Researcher: The target is a methyltransferase family protein from Micrococcales.

Target sequence: MARDADERQRLGRAFQVGGARYDRLRPSYPIDAVRWLVGSTEPLRVVDIGAGTGKLTAQIVDLGHAVTAVEPSADMADQLTAHLPDVAVSHGSGEATGLPDRSADVVVYGQAWHWADPVAASAEAARILAVGGHLGLIWNFLDLRDARMAALDAASHDLDQGSTENSSSAKSVGAQFGEPAVREFIWSLPTSTRDLADRVTTRSYYLAADKPGQQHLRELCAETVEREFGPIGDTVVEVPHRTIAYRFAIG

Starting minibinder sequence: MEDLTAEQLRDLFQEAMEENNPKTAKKILKKYYEQFPDDEGSDFGKYLYKRFKKKFPDFEKKI

Computed backbone of the complex, before any changes:
């Protein structure tokens, strides 16, 4: 029956997408954005909440700051420790870090604020921040203001029947903080046209789609990449990205 | 690679959440618990489910 066939196809196809391809297509933050996010050339005490496996943590350590990582997933925290053995890790969350009052100069969330309960996480960030400290939030995006990227994004969502909600998670930061300073960093990632066409295979809706839907998305994305960027292959193109960073002074 | 990492699955779950796709988000969450069963009853597992229910409170109402 169709459901059983779809389940077998999903298990054999959708969840066999390589993690290396995923990682290759999901870059770290520009160092200028991380420097601005922390906001000092002098060593600070920085708490990286929702640190995951430590990609942002590592960048902040490289800038010369003392970092404590907060990560609720034991698996991700173990990988962070293997990568960064000198970084302290708390197995707490953004809502309950386990850290002392006023123990941080900066609290940051990299691709992570949207996980948090914003009322509780704002209160916790305010509790652990020292006087004069700030909360920093940072996200990477493909730059969809580029018409070629907008066309590819539209092609990759062809089977998605839902609508996109217009909310911004940064607006949810609580009244403990003032109005944010906001910076946008525009940059490009060198990417082969093959990898760009294959990017759709790393997306959640592709992984959830059945085999005919997956084939349709691959074909439509490949057609779009050929039209907008050139022949599918090893040719490298510059894929535009934007990084949005916020700093919220404790009020 | 046959399986994704915990971080990759978490990121994919959040992607589906941001795109207002509860069916996909639920499928990804189920796959997460299949691969990382110790997290299902953990504080982290409860955290993921709490976010799902808050964003899509009516999705499982018919259940």

Modeller: Every structure and outcome here is a computed prediction, not a measurement.

Researcher: Does the A6M+N20Y variant bind the target less or more avidly than the starting sequence?

Modeller: About equally avidly, as predicted, so the start remains the parent sequence. Binder A6, in helix 1, rests against target M76, while binder loop residue N20 only grazes target S163 and E165. The variant has no reliable pose to show what the larger side chains do.

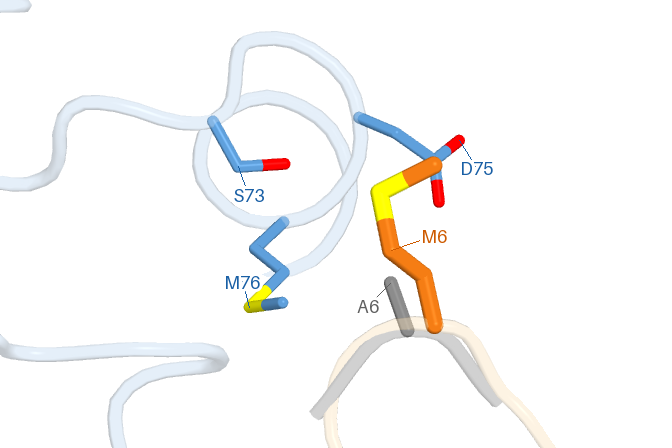
Close-up of A6M near target S73, D75 and M76, with the old side chain gray, the new one orange and target residues blue. Dashes in these pictures mark polar contacts in a single prediction; the description keeps to bonds found in a majority of the models.

Researcher: How does E15D+Y47E fare against the parent sequence?

Modeller: It is predicted to fare worse. Binder E15, in helix 1, forms salt bridges with target R26 and R203 and hydrogen bonds with S204. Binder Y47, in helix 4, lies against target E95 and hydrogen-bonds to the W115 backbone. A glutamate there might be repelled by E95, but the new contacts are uncertain and neither substitution is isolated.

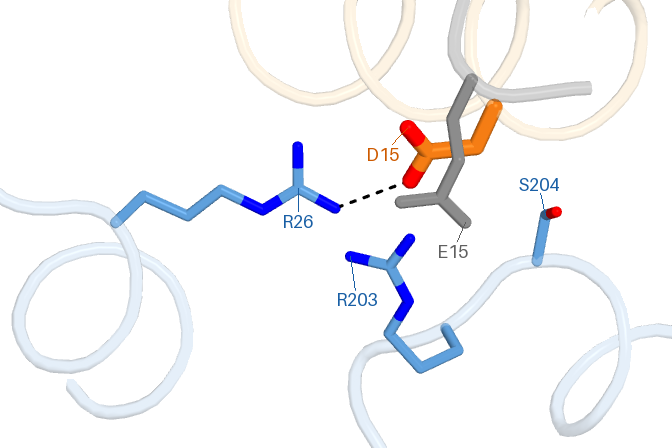
Close-up of E15D with target R26, R203 and S204.

Researcher: Would D3M+E15W strengthen the binder's grip?

Modeller: No, the predicted grip weakens. Binder D3, in a loop, only brushes target F15, whereas binder E15 pairs with target arginines. Tryptophan is bulky and cannot make those salt bridges, which is the likelier problem, although the variant cannot be placed with confidence.

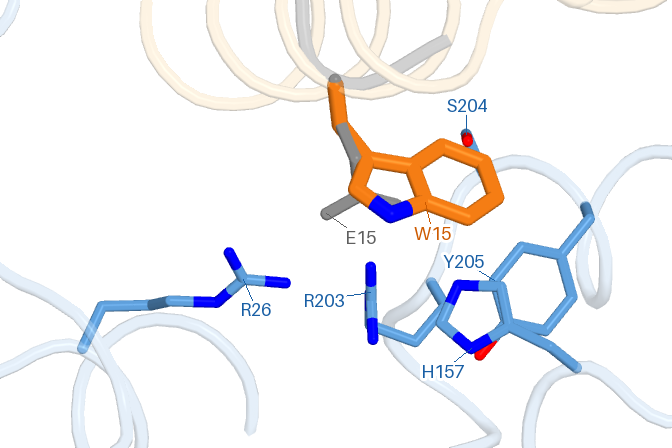
Close-up of E15W, laid onto the earlier design's pose, with target R26, H157, R203, S204 and Y205.

Researcher: Could I28E+F44V give a tighter hold?

Modeller: No, the modelled hold is looser. Binder F44, in helix 4, covers target P72, S73 and M76, and binder I28, in helix 2, skims target F15 and S204. Valine may be too small for that patch, and glutamate may disturb the binder's own packing. No dependable pose settles this.

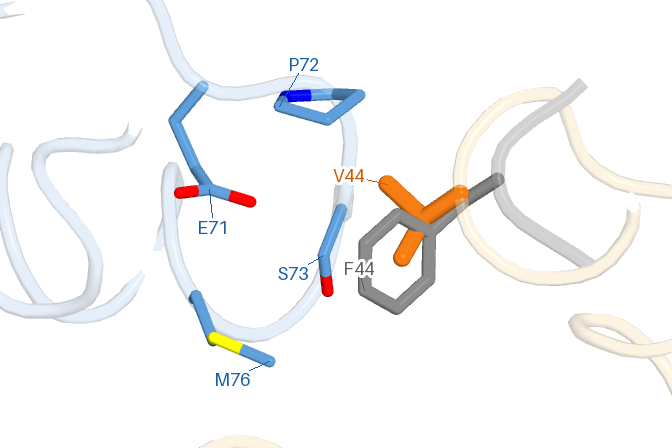
Close-up of F44V, laid onto the earlier design's pose, with target P72, S73 and M76.

Researcher: Imagine a binder that differs from the parent sequence only by A6Y+R51T. How would its affinity compare?

Modeller: Its predicted affinity is lower. Binder R51, in helix 4, lies along target W115 and D117, which threonine may be too short to reach. Tyrosine at binder position 6 also adds bulk beside target M76. Either could matter, and the variant's placement is unresolved.

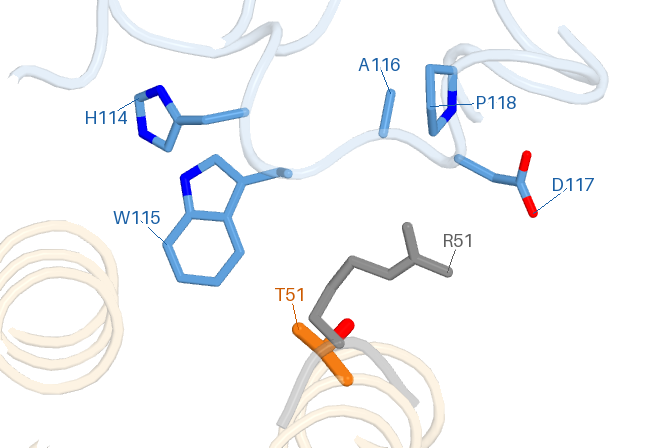
Close-up of R51T with target W115, A116 and D117.

Researcher: Good or bad for binding: Q8S+R51F?

Modeller: Bad, by prediction. Binder Q8, in helix 1, touches target Y22 and hydrogen-bonds to target D23 and the G19 backbone. Serine probably cannot span those partners, and phenylalanine removes a positive charge near target D117. Both are inferences from the parent sequence, since the new pose is unclear.

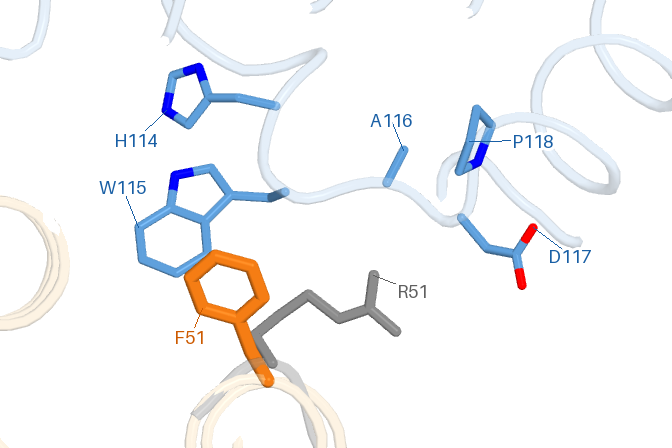
Close-up of R51F with target W115, A116 and D117.

Researcher: Does Q14K+E19L bind less or more avidly?

Modeller: More avidly, in the prediction, and it becomes the parent sequence. Both positions are in helix 1. Binder E19 has a hydrogen bond to target H157 and a salt bridge to R203, but sits close to the like charge of D160. Leucine trades all this for contact with target Y205, so relief of repulsion and nonpolar packing may outweigh the lost bonds. Binder K14 keeps the glutamine's contact with target W115 but not H114, and binder R10 loses touch with W115. Neither substitution can take sole credit.

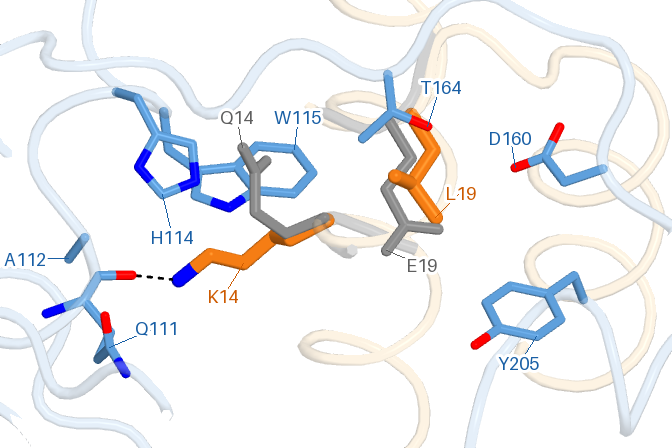
Close-up of Q14K+E19L with target H114, W115, D160 and Y205.

Researcher: How does A6Y+R10N fare against this new parent sequence?

Modeller: It is computed to fare worse. Binder R10, in helix 1, makes a salt bridge with target E71 and leans on M76, which binder A6 now hardly reaches. Short, neutral asparagine cannot keep that bridge. With no trustworthy pose, though, the tyrosine remains a suspect too.

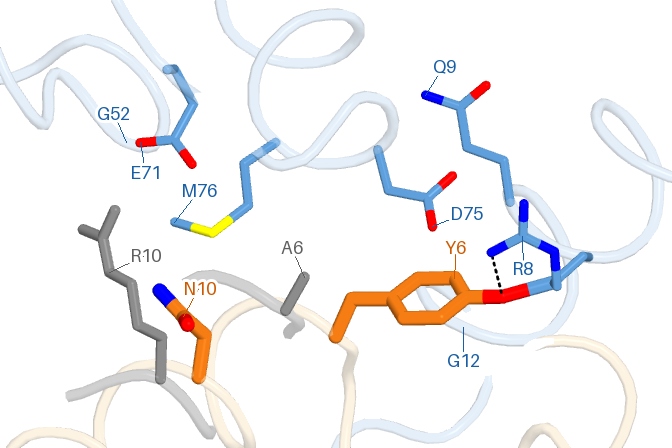
Close-up of A6Y+R10N with target E71, D75 and M76.

Researcher: Would A6K+E18F strengthen the grip?

Modeller: Yes, it greatly strengthens predicted binding, and both substitutions are carried forward. Binder K6 reaches target D75 and forms a salt bridge that alanine cannot. Further along helix 1, binder E18 touches and hydrogen-bonds to target H114. Its replacement, F18, nestles among target H114, W139, F141 and E165, with a backbone hydrogen bond to N166. That largely aromatic patch plausibly suits a ring better than a carboxylate, though the gain belongs to the pair. Binder R10 also regains target W115, and binder K14 adds contacts with target A112 and H114.

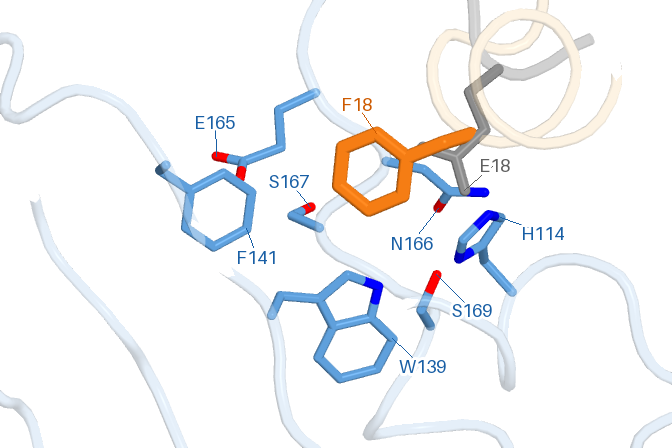
Close-up of E18F with target H114, W139, F141, E165 and N166.

Researcher: Could F13G+M17H+Y47S+R51I give a tighter hold?

Modeller: No, the predicted hold is far looser. All the replaced binder residues touch target W115, from helices 1 and 4, and binder Y47 and R51 also make polar bonds to target E95. The substitutions probably dismantle the enclosure around that tryptophan, and glycine may destabilize helix 1, but no clear pose emerges.

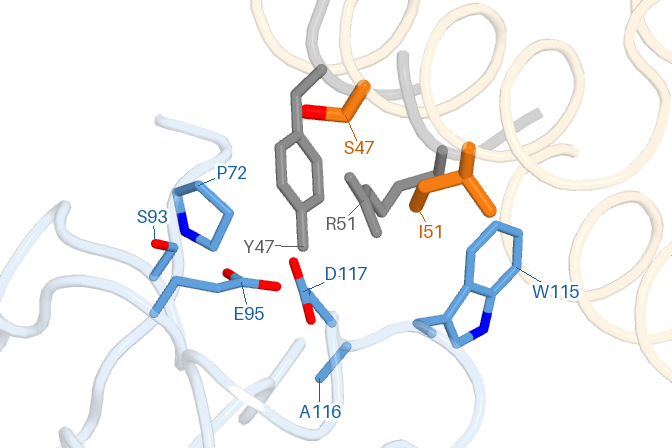
Close-up of Y47S+R51I with target P72, E95, W115 and D117.

Researcher: Suppose only D3F+E15D separates a variant from the parent sequence. How would its affinity compare?

Modeller: Its expected affinity is much lower. Binder D3 only skirts target F15 and G19, while binder E15 still engages target R26, R203 and S204. Aspartate keeps the charge with less reach, which may matter in this sequence. The pose is uncertain, however, so the contacts do not establish a cause.

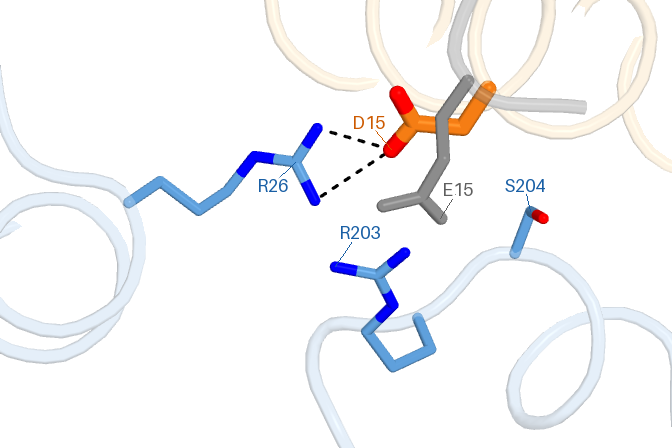
Close-up of E15D beside target R26, R203 and S204.

Researcher: Good or bad for binding: E15D+Y47E, now on the current parent sequence?

Modeller: Bad, by a large predicted margin. Binder D15 keeps target R203 and S204 but loses R26 and the bond to the S204 backbone. Binder Y47 lies against target P72, S93 and W115 and hydrogen-bonds to E95, whereas E47 scarcely meets P72 and W115. Binder K6 and K14 lose contacts too. New hydrogen bonds to target Y22 and T164 apparently do not compensate.

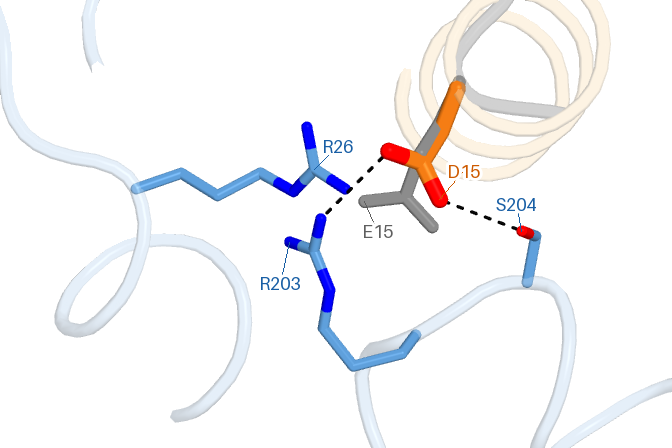
Close-up of E15D near target R26, R203 and S204.

Researcher: Does K14I+T24G+I28H+Y47H bind less or more avidly?

Modeller: Far less avidly, as modelled. Binder K14 hydrogen-bonds to the backbone of target Q111 and touches A112 and W115. In helix 2, binder T24 meets target S204 and A208, and binder I28 meets target S204 and L207. With binder Y47 also replaced, several patches may suffer together, but the new arrangement is too uncertain to divide the blame.

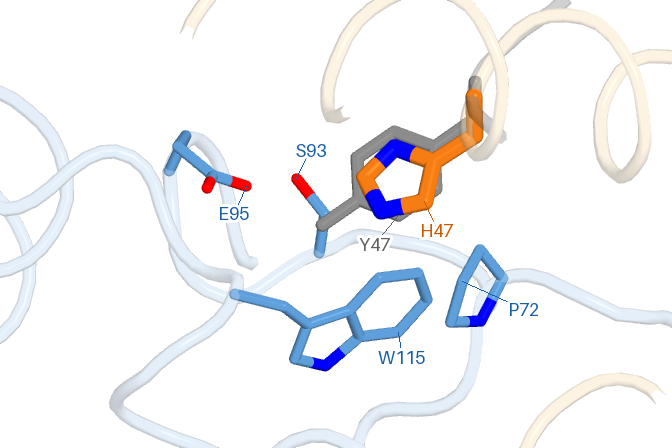
Close-up of Y47H, laid onto the earlier design's pose, with target P72, S93, E95 and W115.

Researcher: How does D3F+E7Q+L12A+E15D fare?

Modeller: It is predicted to fare better and becomes the parent sequence. Binder F3 makes no consistent contact. In helix 1, binder Q7 gives up the glutamate's hydrogen bonds to target T53 and rests on Y22 and M76. Binder A12 keeps target S204 but loses the leucine's contacts with Y22 and R203, and binder D15 holds R203 and S204 without R26. Elsewhere, binder L4 gains target L207, and binder R10 and D11 gain hydrogen bonds to the target's G50 backbone and Y22, respectively, although binder Q8, F18 and T24 shed contacts.

D3F+E15D alone is predicted to be far worse on the same parent sequence, so adding E7Q+L12A reverses the outcome. Perhaps the smaller alanine lets helix 1 settle in a way that suits aspartate.

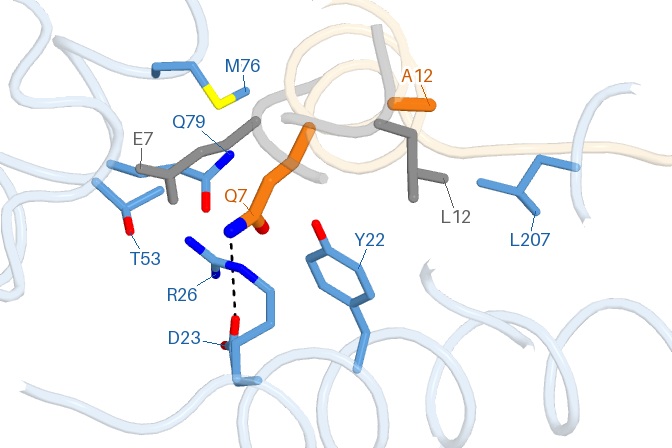
Close-up of E7Q+L12A with target Y22, T53, M76 and L207.

Researcher: Would K14M+F18M+F44M+Y47E strengthen the grip?

Modeller: No, the computed grip is much weaker. Binder M14 loses the lysine's bond to the target's Q111 backbone, and binder M18 retains only target H114 from the aromatic patch. Binder M44 keeps target P72 and S73 but loses W115, while binder E47 finds no lasting partner. Flexible methionines seem poor stand-ins here, though Y47E could account for much of the drop.

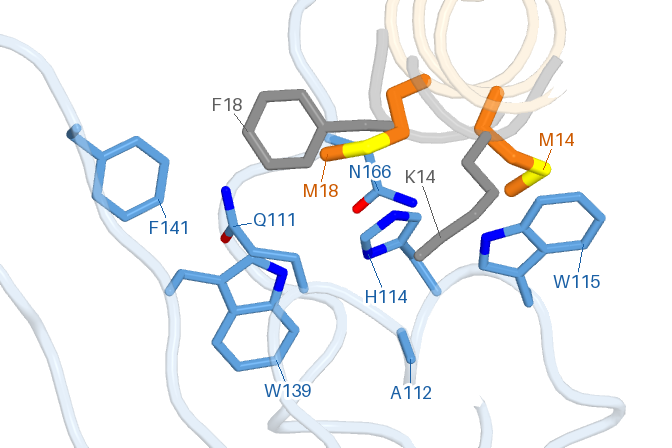
Close-up of K14M+F18M with target Q111, H114, W115, W139 and F141.

Researcher: Could D15Q+K54R give a tighter hold?

Modeller: No, a much looser hold is predicted. Binder Q15 still hydrogen-bonds to target R203 and S204, but lacks the aspartate's salt bridge. In helix 4, binder R54 exchanges the lysine's salt bridge with target D117 for hydrogen bonds to the W115 and A116 backbones. Binder R10 and K14 also lose their bonds to target G50 and Q111. This suggests that hydrogen bonds do not make up for charge pairing at one or both sites.

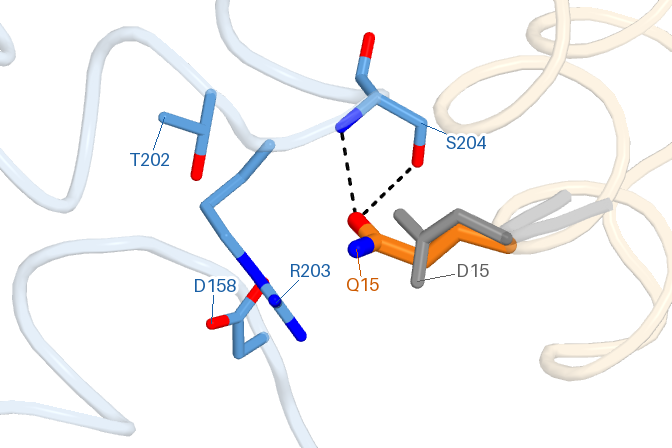
Close-up of D15Q with target R203 and S204.

Researcher: Imagine the parent sequence with just L4Y+A12R. How would its affinity compare?

Modeller: Predicted affinity is far lower. Binder L4, in a loop, touches target L207, and binder A12 sits against target S204. Arginine would bring a long, positive side chain near target R203, and tyrosine may fit poorly by L207. Without a credible pose, both remain conjecture.

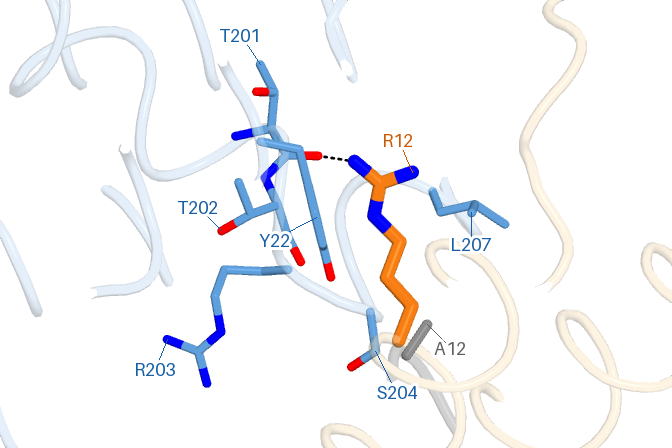
Close-up of A12R with target Y22, R203, S204 and L207.

Researcher: Which design is best overall?

Modeller: The one carrying D3F+A6K+E7Q+L12A+Q14K+E15D+E18F+E19L. It is predicted to bind far better than the start, with a confidently modelled interface.

Final sequence: MEFLTKQQLRDAFKDAMFLNNPKTAKKILKKYYEQFPDDEGSDFGKYLYKRFKKKFPDFEKKI

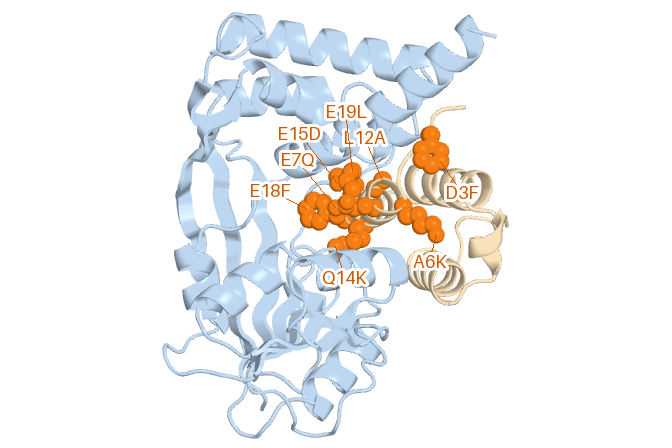
The whole final complex, with the target pale blue, the binder pale orange and side chains that differ from the start as orange spheres.

Researcher: What does this target want from a binder?

Modeller: The predictions favor surrounding target W115 with large side chains from helices 1 and 4, including binder F13, M17, F44, Y47 and L48. They also favor an aromatic ring at binder position 18, against target H114, W139 and F141, and a nonpolar residue at 19, beside target Y205.

Around that core, they favor complementary charges: binder K6, R10, R51 and K54 pair with target D75, E71, E95 and D117, respectively, and binder D11 and D15 with target R26 and R203. Lysine at binder position 14 reaches the target's Q111 backbone. Either acid can serve at binder position 15, but aspartate appears in an improvement only alongside Q7 and A12.

The predictions argue against removing that acid, placing glutamate at binder position 47 or arginine at 12, and trimming the side chains around target W115. Because every variant combines substitutions, these preferences are best supported in the combinations described.